The target was a lumazine-binding protein from Flavobacteriaceae, possibly a single domain of it. Its site combined a helix, neighboring strands and loops into a hydrophobic patch with a largely positive rim.

The target's sequence: MMRYILVLFLLVSFRLNAQTDDEIAAKQAVVQFFEGFHKKDSTLMQEVVHKDIILQTTYINKKGEATLRNQDAKGFIKAVVSRAETPIWTEKILSYNVQVDGNMANVWTPYEFWLDGKFLHCGVNSFQLFKDNGKWKIIYLIDTRRKDDCQE

The starting design, a 93-residue minibinder: SSEEAFNLMDQVIALKAQILRMRRRGEDPSELEAEYEALDEAYDKAEDELDEEDKSIFWLLKDVLEFYVLLHIENEEDYTYYFESFASILGLN

Modelled complex:
Amino acid sequence: MMRYILVLFLLVSFRLNAQTDDEIAAKQAVVQFFEGFHKKDSTLMQEVVHKDIILQTTYINKKGEATLRNQDAKGFIKAVVSRAETPIWTEKILSYNVQVDGNMANVWTPYEFWLDGKFLHCGVNSFQLFKDNGKWKIIYLIDTRRKDDCQE
Amino acid sequence: SSEEAFNLMDQVIALKAQILRMRRRGEDPSELEAEYEALDEAYDKAEDELDEEDKSIFWLLKDVLEFYVLLHIENEEDYTYYFESFASILGLN
């Protein structure tokens, strides 16, 4: 009787540690993406980006219409890593909210974007990740973008 | 073309800088603001015709460049440096 209870306790404890490890690893993939962004390092970014990644942005246009814009990942990364040394680009991540289910993860990051210490826009990044042969990779990124009504 | 979109972007940003300088001097930029809106629309159309890679490059960097002009409208060297860097990314210089 006690032997089976001890085995069940160990199995449950092992599962909780594996779930926590996946949450840390999925978060670290997003952290590395932003590290590459700030350092202008395409290798760091591409290591955590799936080859079939979809990038989108949604915002309210000049006419007041909800707009969805598709982004080319190659163009996005090229612009980020090839940018001039000034102005300094800062993606300020306000929080990381992580959910994991098996080989899928979501990371929700409210953010602010600053140039040379001046605010440009804010929103939220929604990352979807896939665990590809033991490594978490971003398969979808959509952000909101606005210049007003930012979280404080 | 990327060259056409880049030339329109240059004109749009130059006009925005002129409008901002006029406002700082207490001058009325209303005619130039109308011209800016028309030119920005022409840029949007040219950007929309680019291949997907260039479209993303232009869209990201134009917003940054326009905002950078707001920060540095009195320092032409900083604007020129950033603008030439953008042209280099596109293979236009």
């Amino acid at each position: 009787m006690m032997r089976y209870i001890l085995v069940l306790f160990l199995l449950v404890s092992f599962r909780l540690n594996a779930q926590t490890d996946d949450e840390i690893a999925a978060k670290q993939a997003v952290v590395q993406f932003f590290e590459g962004f700030h350092k202008k390092d395409s290798t760091l970014m591409q290591e955590v980006v799936h080859k079939d990644i979809i990038l989108q942005t949604t915002y309210i246009n000049k006419k007041g219409e909800a707009t969805l814009r598709n982004q080319d990942a190659k163009g996005f990364i090229k612009a980020v890593v090839s940018r001039a040394e000034t102005p300094i680009w800062t993606e300020k991540i306000l929080s990381y909210n992580v959910q994991v289910d098996g080989n899928m993860a979501n990371v929700w990051t409210p953010y602010e974007f600053w140039l040379d210490g001046k605010f440009l826009h804010c929103g939220v990044n929604s990352f979807q990740l896939f665990k590809d042969n033991g490594k978490w990779k971003i398969i979808y990124l959509i952000d909101t973008r606005r210049k007003d009504d930012c979280q404080e | 073309s990327s060259e056409e979109a880049f030339n329109l972007m240059d004109q749009v940003i130059a006009l925005k800088a002129q409008i901002l300088r006029m406002r700082r001097r207490g001058e009325d930029p209303s005619e130039l603001e109308a011209e800016y809106e028309a030119l920005d629309e022409a840029y949007d159309k040219a950007e929309d015709e680019l291949d997907e890679e260039d479209k993303s490059i232009f869209w990201l960097l134009k917003d940054v460049l326009e905002f950078y002009v707001l920060l540095h409208i009195e320092n032409e060297e900083d604007y020129t440096y950033y603008f030439e860097s953008f042209a280099s990314i596109l293979g236009l210089n």

The binder laid its third helix across the site, with support from its second and fourth. All structures and effects described here came from computation, and none was measured.

The first mutant changed the binder's glutamate 47 to aspartate, lysine 55 to valine and tyrosine 81 to phenylalanine, and ranked far below the start. Glu47, on helix 2, had formed a salt bridge with target Arg69, which Lys55 only grazed, while Tyr81 had rested on target Ala84. A shorter acid might have missed the arginine, but the mutant could not be placed reliably, leaving the cause open.

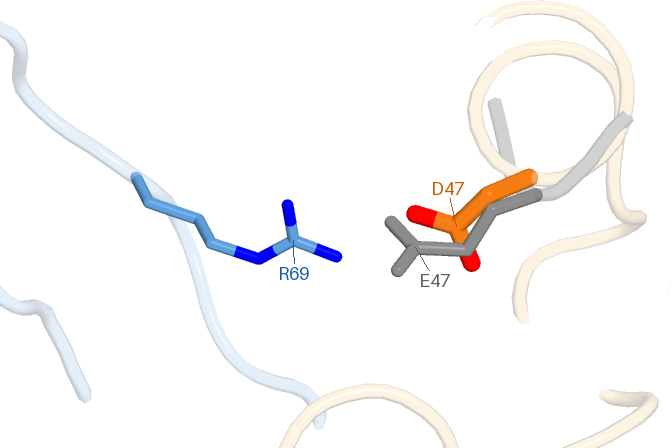
Glutamate 47 to aspartate near target Arg69, overlaid on the earlier pose, with the old side chain gray, the new orange and the target blue. Each close-up shows one of several predicted models, with close polar atoms joined by dashes; only those that persist from model to model count as bonds in the text.

Changing aspartate 63 to methionine and serine 85 to methionine was predicted to be harmless. On helix 3, Asp63 had hardly reached the target, whereas Met63 lay against target Phe113, Leu120 and His121. Met85, on helix 4, kept serine's contact with target Ala84. The extra packing brought no net gain, and the start remained the running best.

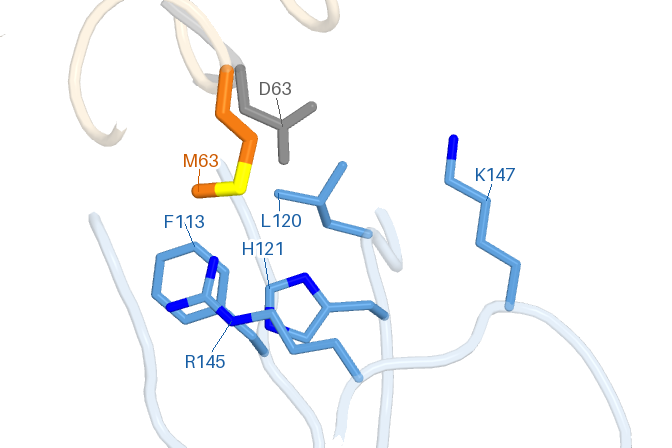
Aspartate 63 to methionine, with target Phe113, Leu120, His121 and Arg145.

Glutamate 47 to aspartate, paired with serine 56 to arginine, was expected to hurt badly. Ser56 had nestled against target Gly75, hydrogen bonding to target Gln71 and the backbone of Asp72. Arginine may have been too large there, but no dependable complex emerged, and the shortened acid at 47 was also a suspect.

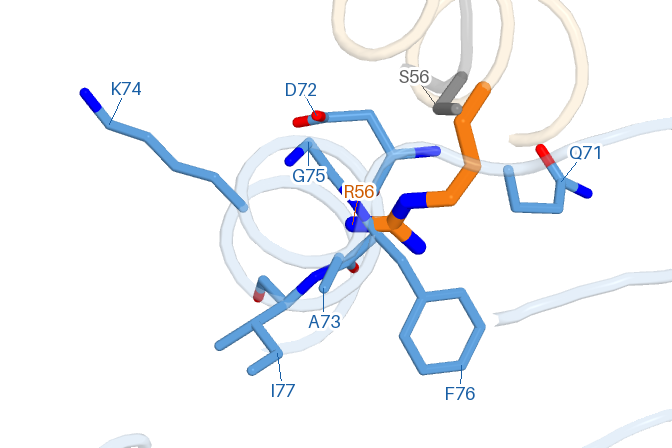
Serine 56 to arginine, overlaid on the earlier pose, with target Gln71, Asp72 and Gly75.

With serine 56 to histidine and valine 64 to tyrosine, the design ranked far lower. Val64 had sat against target Trp89 and Leu115, so both mutations put rings where small side chains had fitted. Crowding was plausible, although the mutant's position was too uncertain to show it.

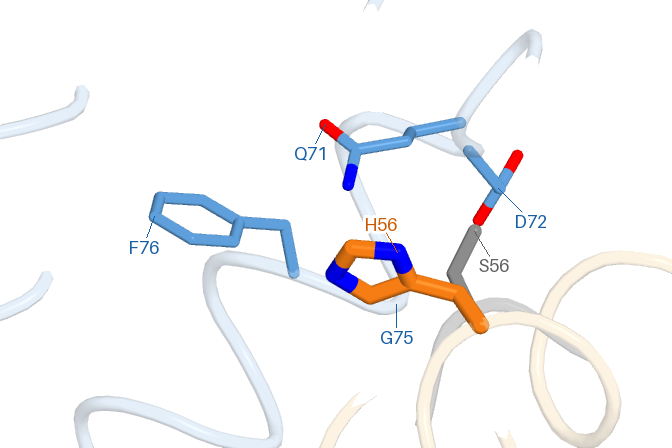
Serine 56 to histidine, with target Gln71, Asp72, Gly75 and Phe76.

Tryptophan 59 to aspartate with isoleucine 89 to serine was predicted to be very harmful. The binder's Trp59 had covered target Thr57, Tyr59, Arg69, Gln71 and Arg145, and its Ile89 had touched target Lys78 and Ser82. No convincing arrangement was found, perhaps because small polar groups suited these packing roles poorly.

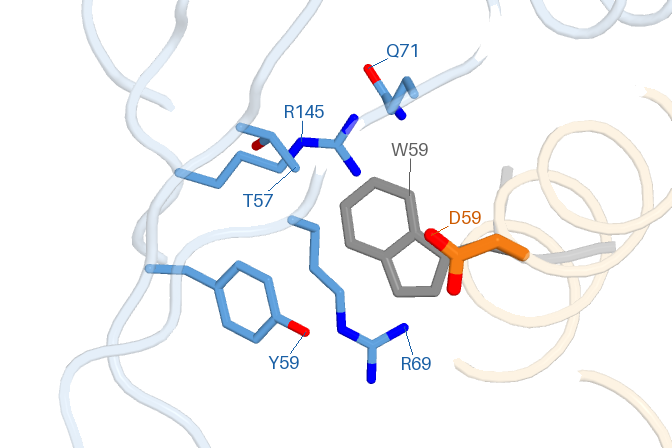
Tryptophan 59 to aspartate, with target Thr57, Tyr59, Arg69 and Arg145.

Tryptophan 59 to valine with histidine 72 to arginine left the ranking about level. Val59 only brushed target Arg69, Gln71 and Arg145, and Arg72 lost histidine's faint contact with target Asp116. Binder Ser56 also lost its hydrogen bond to target Gln71. Despite its broad contacts, the tryptophan appeared replaceable by a smaller hydrophobic residue.

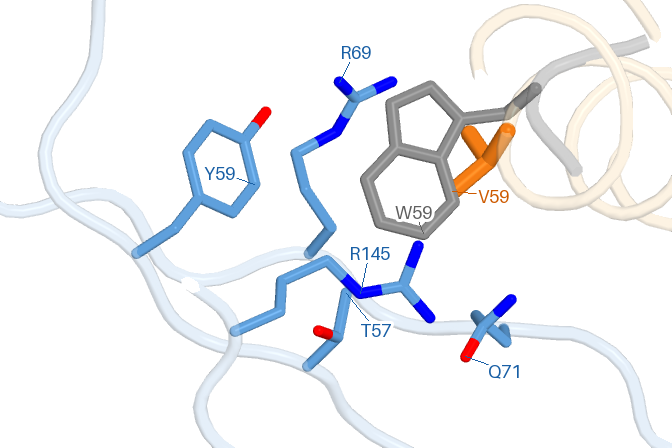
Tryptophan 59 to valine, with target Tyr59, Arg69, Gln71 and Arg145.

Next came serine 56 to threonine and tryptophan 59 to phenylalanine, which ranked higher and became the running best. Thr56 kept the hydrogen bond to the target's Asp72 backbone, traded the one to Gln71 for packing, and reached Phe76. Phe59 retained tryptophan's partners except target Gln71. Threonine's added methyl and the smaller ring may have fitted well together, but their effects were not separated.

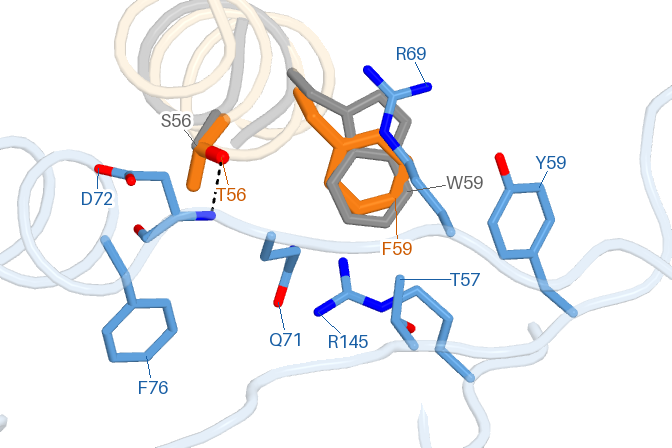
Tryptophan 59 to phenylalanine and serine 56 to threonine, with target Tyr59, Gln71, Asp72 and Phe76.

On that background, aspartate 44 to histidine and lysine 55 to glutamine were predicted to be neutral. His44 gave up a salt bridge to target Lys62, and binder Glu53 lost one to target Lys78, while Gln55 gained a backbone hydrogen bond with target Arg69. These shifts may have cancelled or simply mattered little.

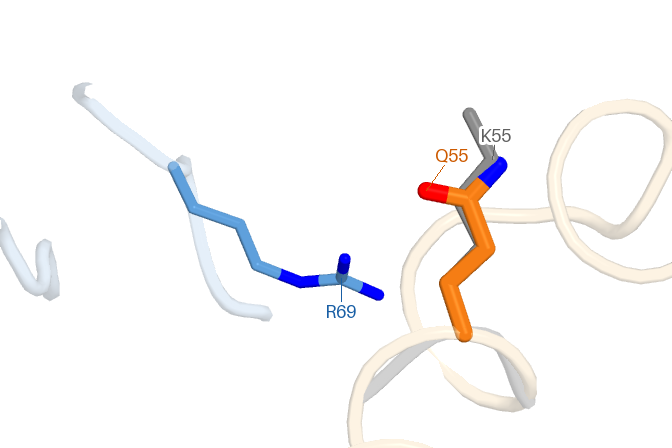
Lysine 55 to glutamine, with target Arg69.

The mutant carrying leucine 61 to aspartate and valine 64 to leucine ranked far lower. Leu61 had leaned on target Ala79 and Trp89, whereas Asp61 held no lasting contact. Leu64 kept target Trp89 but exchanged Leu115 for Phe113. A charge beside this hydrophobic patch was probably costly, though the larger residue at 64 may have contributed.

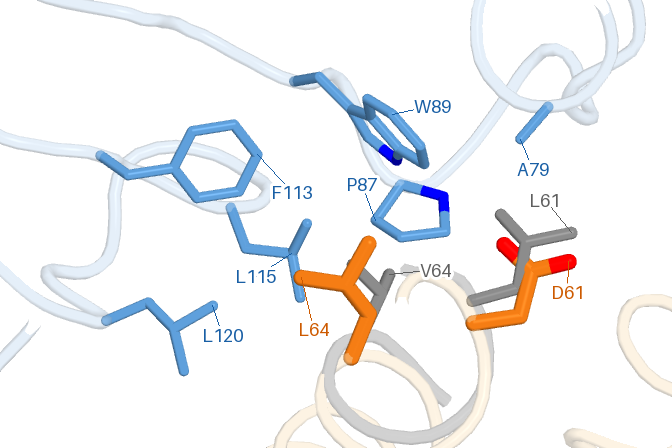
Valine 64 to leucine and leucine 61 to aspartate, with target Ala79, Trp89, Phe113 and Leu115.

Together, leucine 61 to tyrosine, aspartate 63 to glutamate and serine 85 to histidine were expected to help, and all were carried forward. Tyr61 preserved the packing against target Ala79 and Trp89, added Arg83, and hydrogen bonded to the Ala79 backbone. Unlike the shorter aspartate, Glu63 engaged target Leu120, hydrogen bonded to His121 and formed a salt bridge with Arg145. His85 replaced glancing contacts with hydrogen bonds to the target backbone at Ser82 and Ala84. Each longer side chain seemed to bring a polar group within reach of a partner.

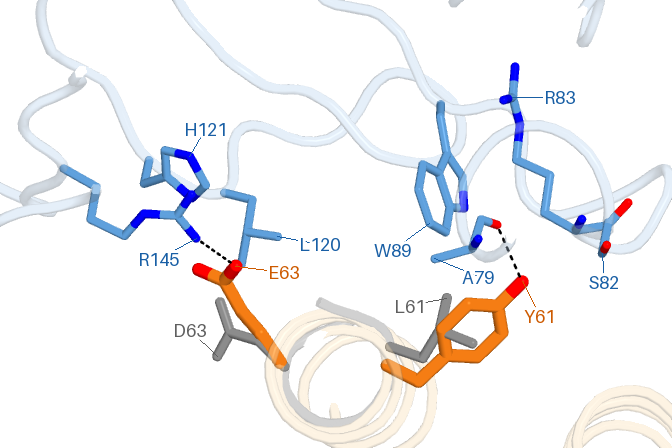
Leucine 61 to tyrosine and aspartate 63 to glutamate, with target Ala79, Trp89, His121 and Arg145.

Threonine 56 to asparagine with histidine 85 to valine ranked far below this new running best. Asn56 lost the packing against target Gly75 and Phe76 and the hydrogen bond to Asp72. Val85 still touched target Ala84, but its side chain could not hydrogen bond. Losing the hold on the target's backbone in both places was a likely explanation.

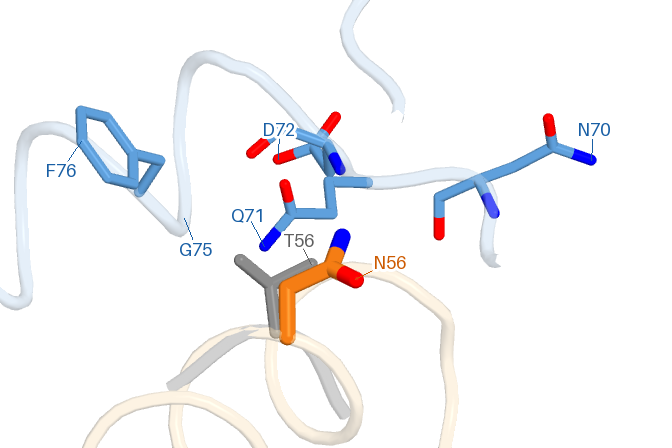
Threonine 56 to asparagine, with target Gln71, Asp72, Gly75 and Phe76.

Lysine 55 to isoleucine and tyrosine 68 to histidine were predicted to be strongly harmful. Lys55 had only skimmed target Arg69, and Tyr68 had lain against target Pro87. The mutant had no trustworthy placement, and those modest contacts did not explain so large a fall.

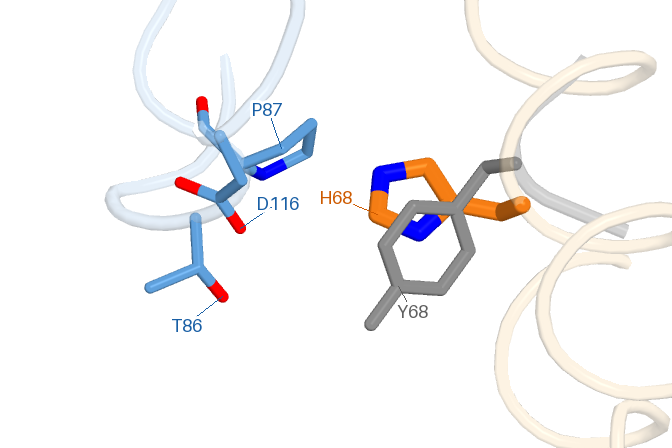
Tyrosine 68 to histidine, with target Thr86, Pro87 and Asp116.

Changing valine 64 to phenylalanine and isoleucine 89 to leucine was expected to hurt. Phe64 kept target Trp89 and Leu115 and added Phe113 and Leu120, while the binder's residue 89 shifted from target Ser82 to Lys78. Wider contact need not mean a better fit. Every enlargement at 64 had now accompanied a fall, suggesting limited room, although none was tested alone.

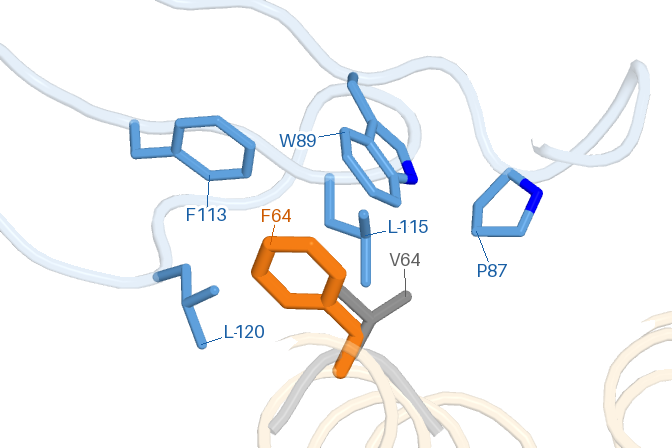
Valine 64 to phenylalanine, with target Trp89, Phe113, Leu115 and Leu120.

Leucine 60 to isoleucine with tyrosine 68 to leucine was predicted to be helpful, giving a new running best. Leu60 had touched only target Phe76, whereas Ile60 also reached Ala79 and Trp89, so branching nearer the backbone may have matched this patch better. Leu68 kept the contact with target Pro87, which evidently did not require an aromatic ring. Binder Lys55 also gained a backbone hydrogen bond with target Arg69.

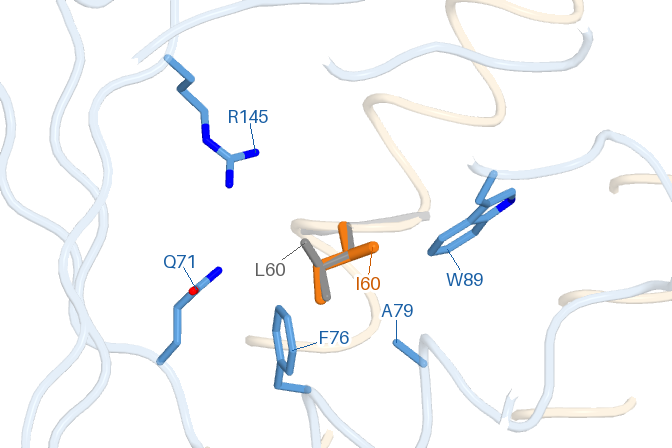
Leucine 60 to isoleucine, with target Phe76, Ala79 and Trp89.

The ranking hardly moved with glutamate 66 to aspartate and isoleucine 89 to valine. Neither acid at 66 engaged the target steadily, and Val89 kept the contact with target Ser82, so isoleucine's extra carbon seemed dispensable.

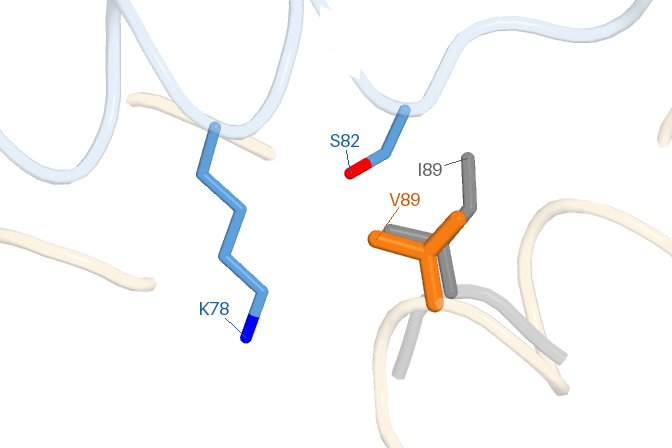
Isoleucine 89 to valine, with target Lys78 and Ser82.

Serine 2 to lysine, again with isoleucine 89 to valine, was predicted to be harmless. Position 2, on helix 1, had no stable target partner before or after, and valine once more stood in for isoleucine against target Ser82.

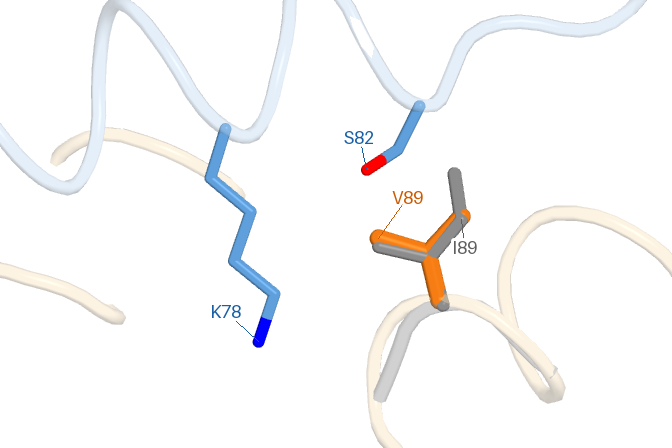
Target Lys78 and Ser82 beside the mutation of isoleucine 89 to valine.

Arginine 23 to lysine, aspartate 40 to serine and isoleucine 89 to valine ranked about level with the running best. Position 23 stayed off the interface, and Val89 still met target Ser82. Ser40 lost the salt bridge to target Lys62, but binder Tyr36 gained a hydrogen bond to that lysine, possibly compensating.

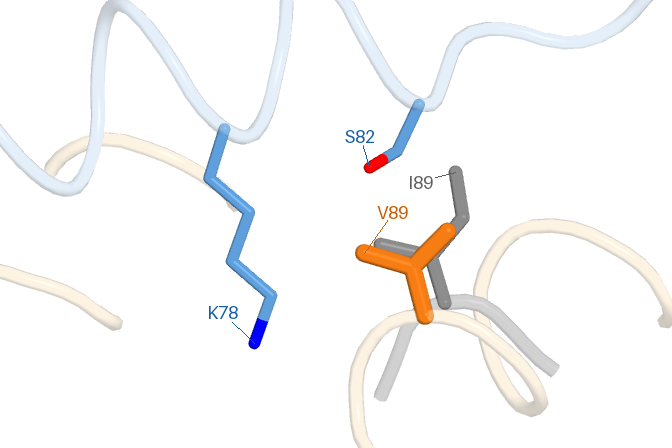
Isoleucine 89 to valine, shown near target Lys78 and Ser82.

Glutamate 53 to aspartate with glutamate 63 to aspartate ranked lower. Glu53, though near the like-charged target Asp72, had packed against Lys74 and Gly75 and paired with Lys78, while Asp53 scarcely reached the target. Asp63 kept the salt bridge to target Arg145 but lost Leu120 and His121. With the charges unchanged, the cost probably lay in reach.

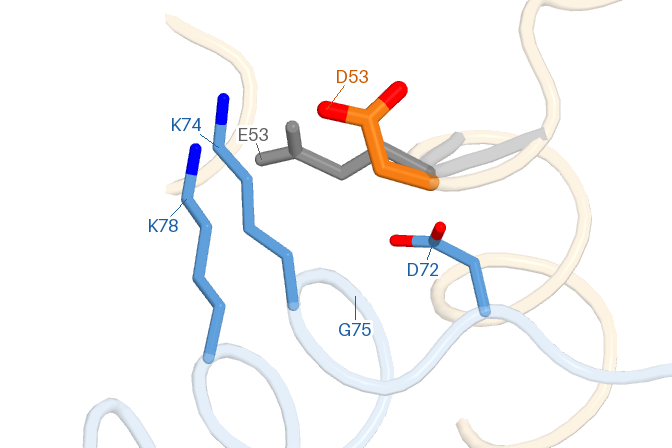
Glutamate 53 to aspartate, with target Asp72, Lys74, Gly75 and Lys78.

The best design overall ranked far higher than the start. It carried serine 56 to threonine, tryptophan 59 to phenylalanine, leucine 60 to isoleucine, leucine 61 to tyrosine, aspartate 63 to glutamate, tyrosine 68 to leucine and serine 85 to histidine.

Its sequence: SSEEAFNLMDQVIALKAQILRMRRRGEDPSELEAEYEALDEAYDKAEDELDEEDKTIFFIYKEVLEFLVLLHIENEEDYTYYFEHFASILGLN

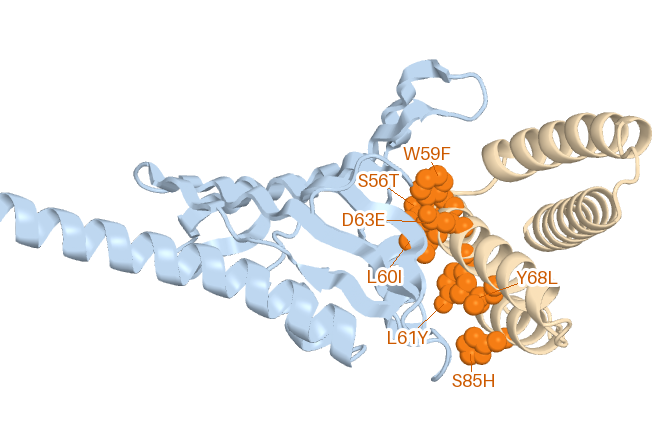
The final complex, with the target pale blue, the binder pale orange and side chains that differ from the start as orange spheres.

So what did this target want? Bearing in mind that mutations always came in groups, the predictions favored a closely fitted hydrophobic face on binder helix 3. That meant phenylalanine at 59 against target Tyr59, isoleucine at 60 and a compact valine at 64 around target Trp89, and leucine at 68 on target Pro87. Around that face, they favored hydrogen bonds to the target's backbone from a small threonine at 56, tyrosine at 61 and histidine at 85, along with glutamates at 47, 53 and 63, long enough to reach the positive rim.

They argued against bulk at binder positions 56 and 64, aspartate at 59 or 61, and shortening those glutamates. Throughout, the predictions seemed to reward the shape and reach of a side chain more than the sheer extent of its contacts.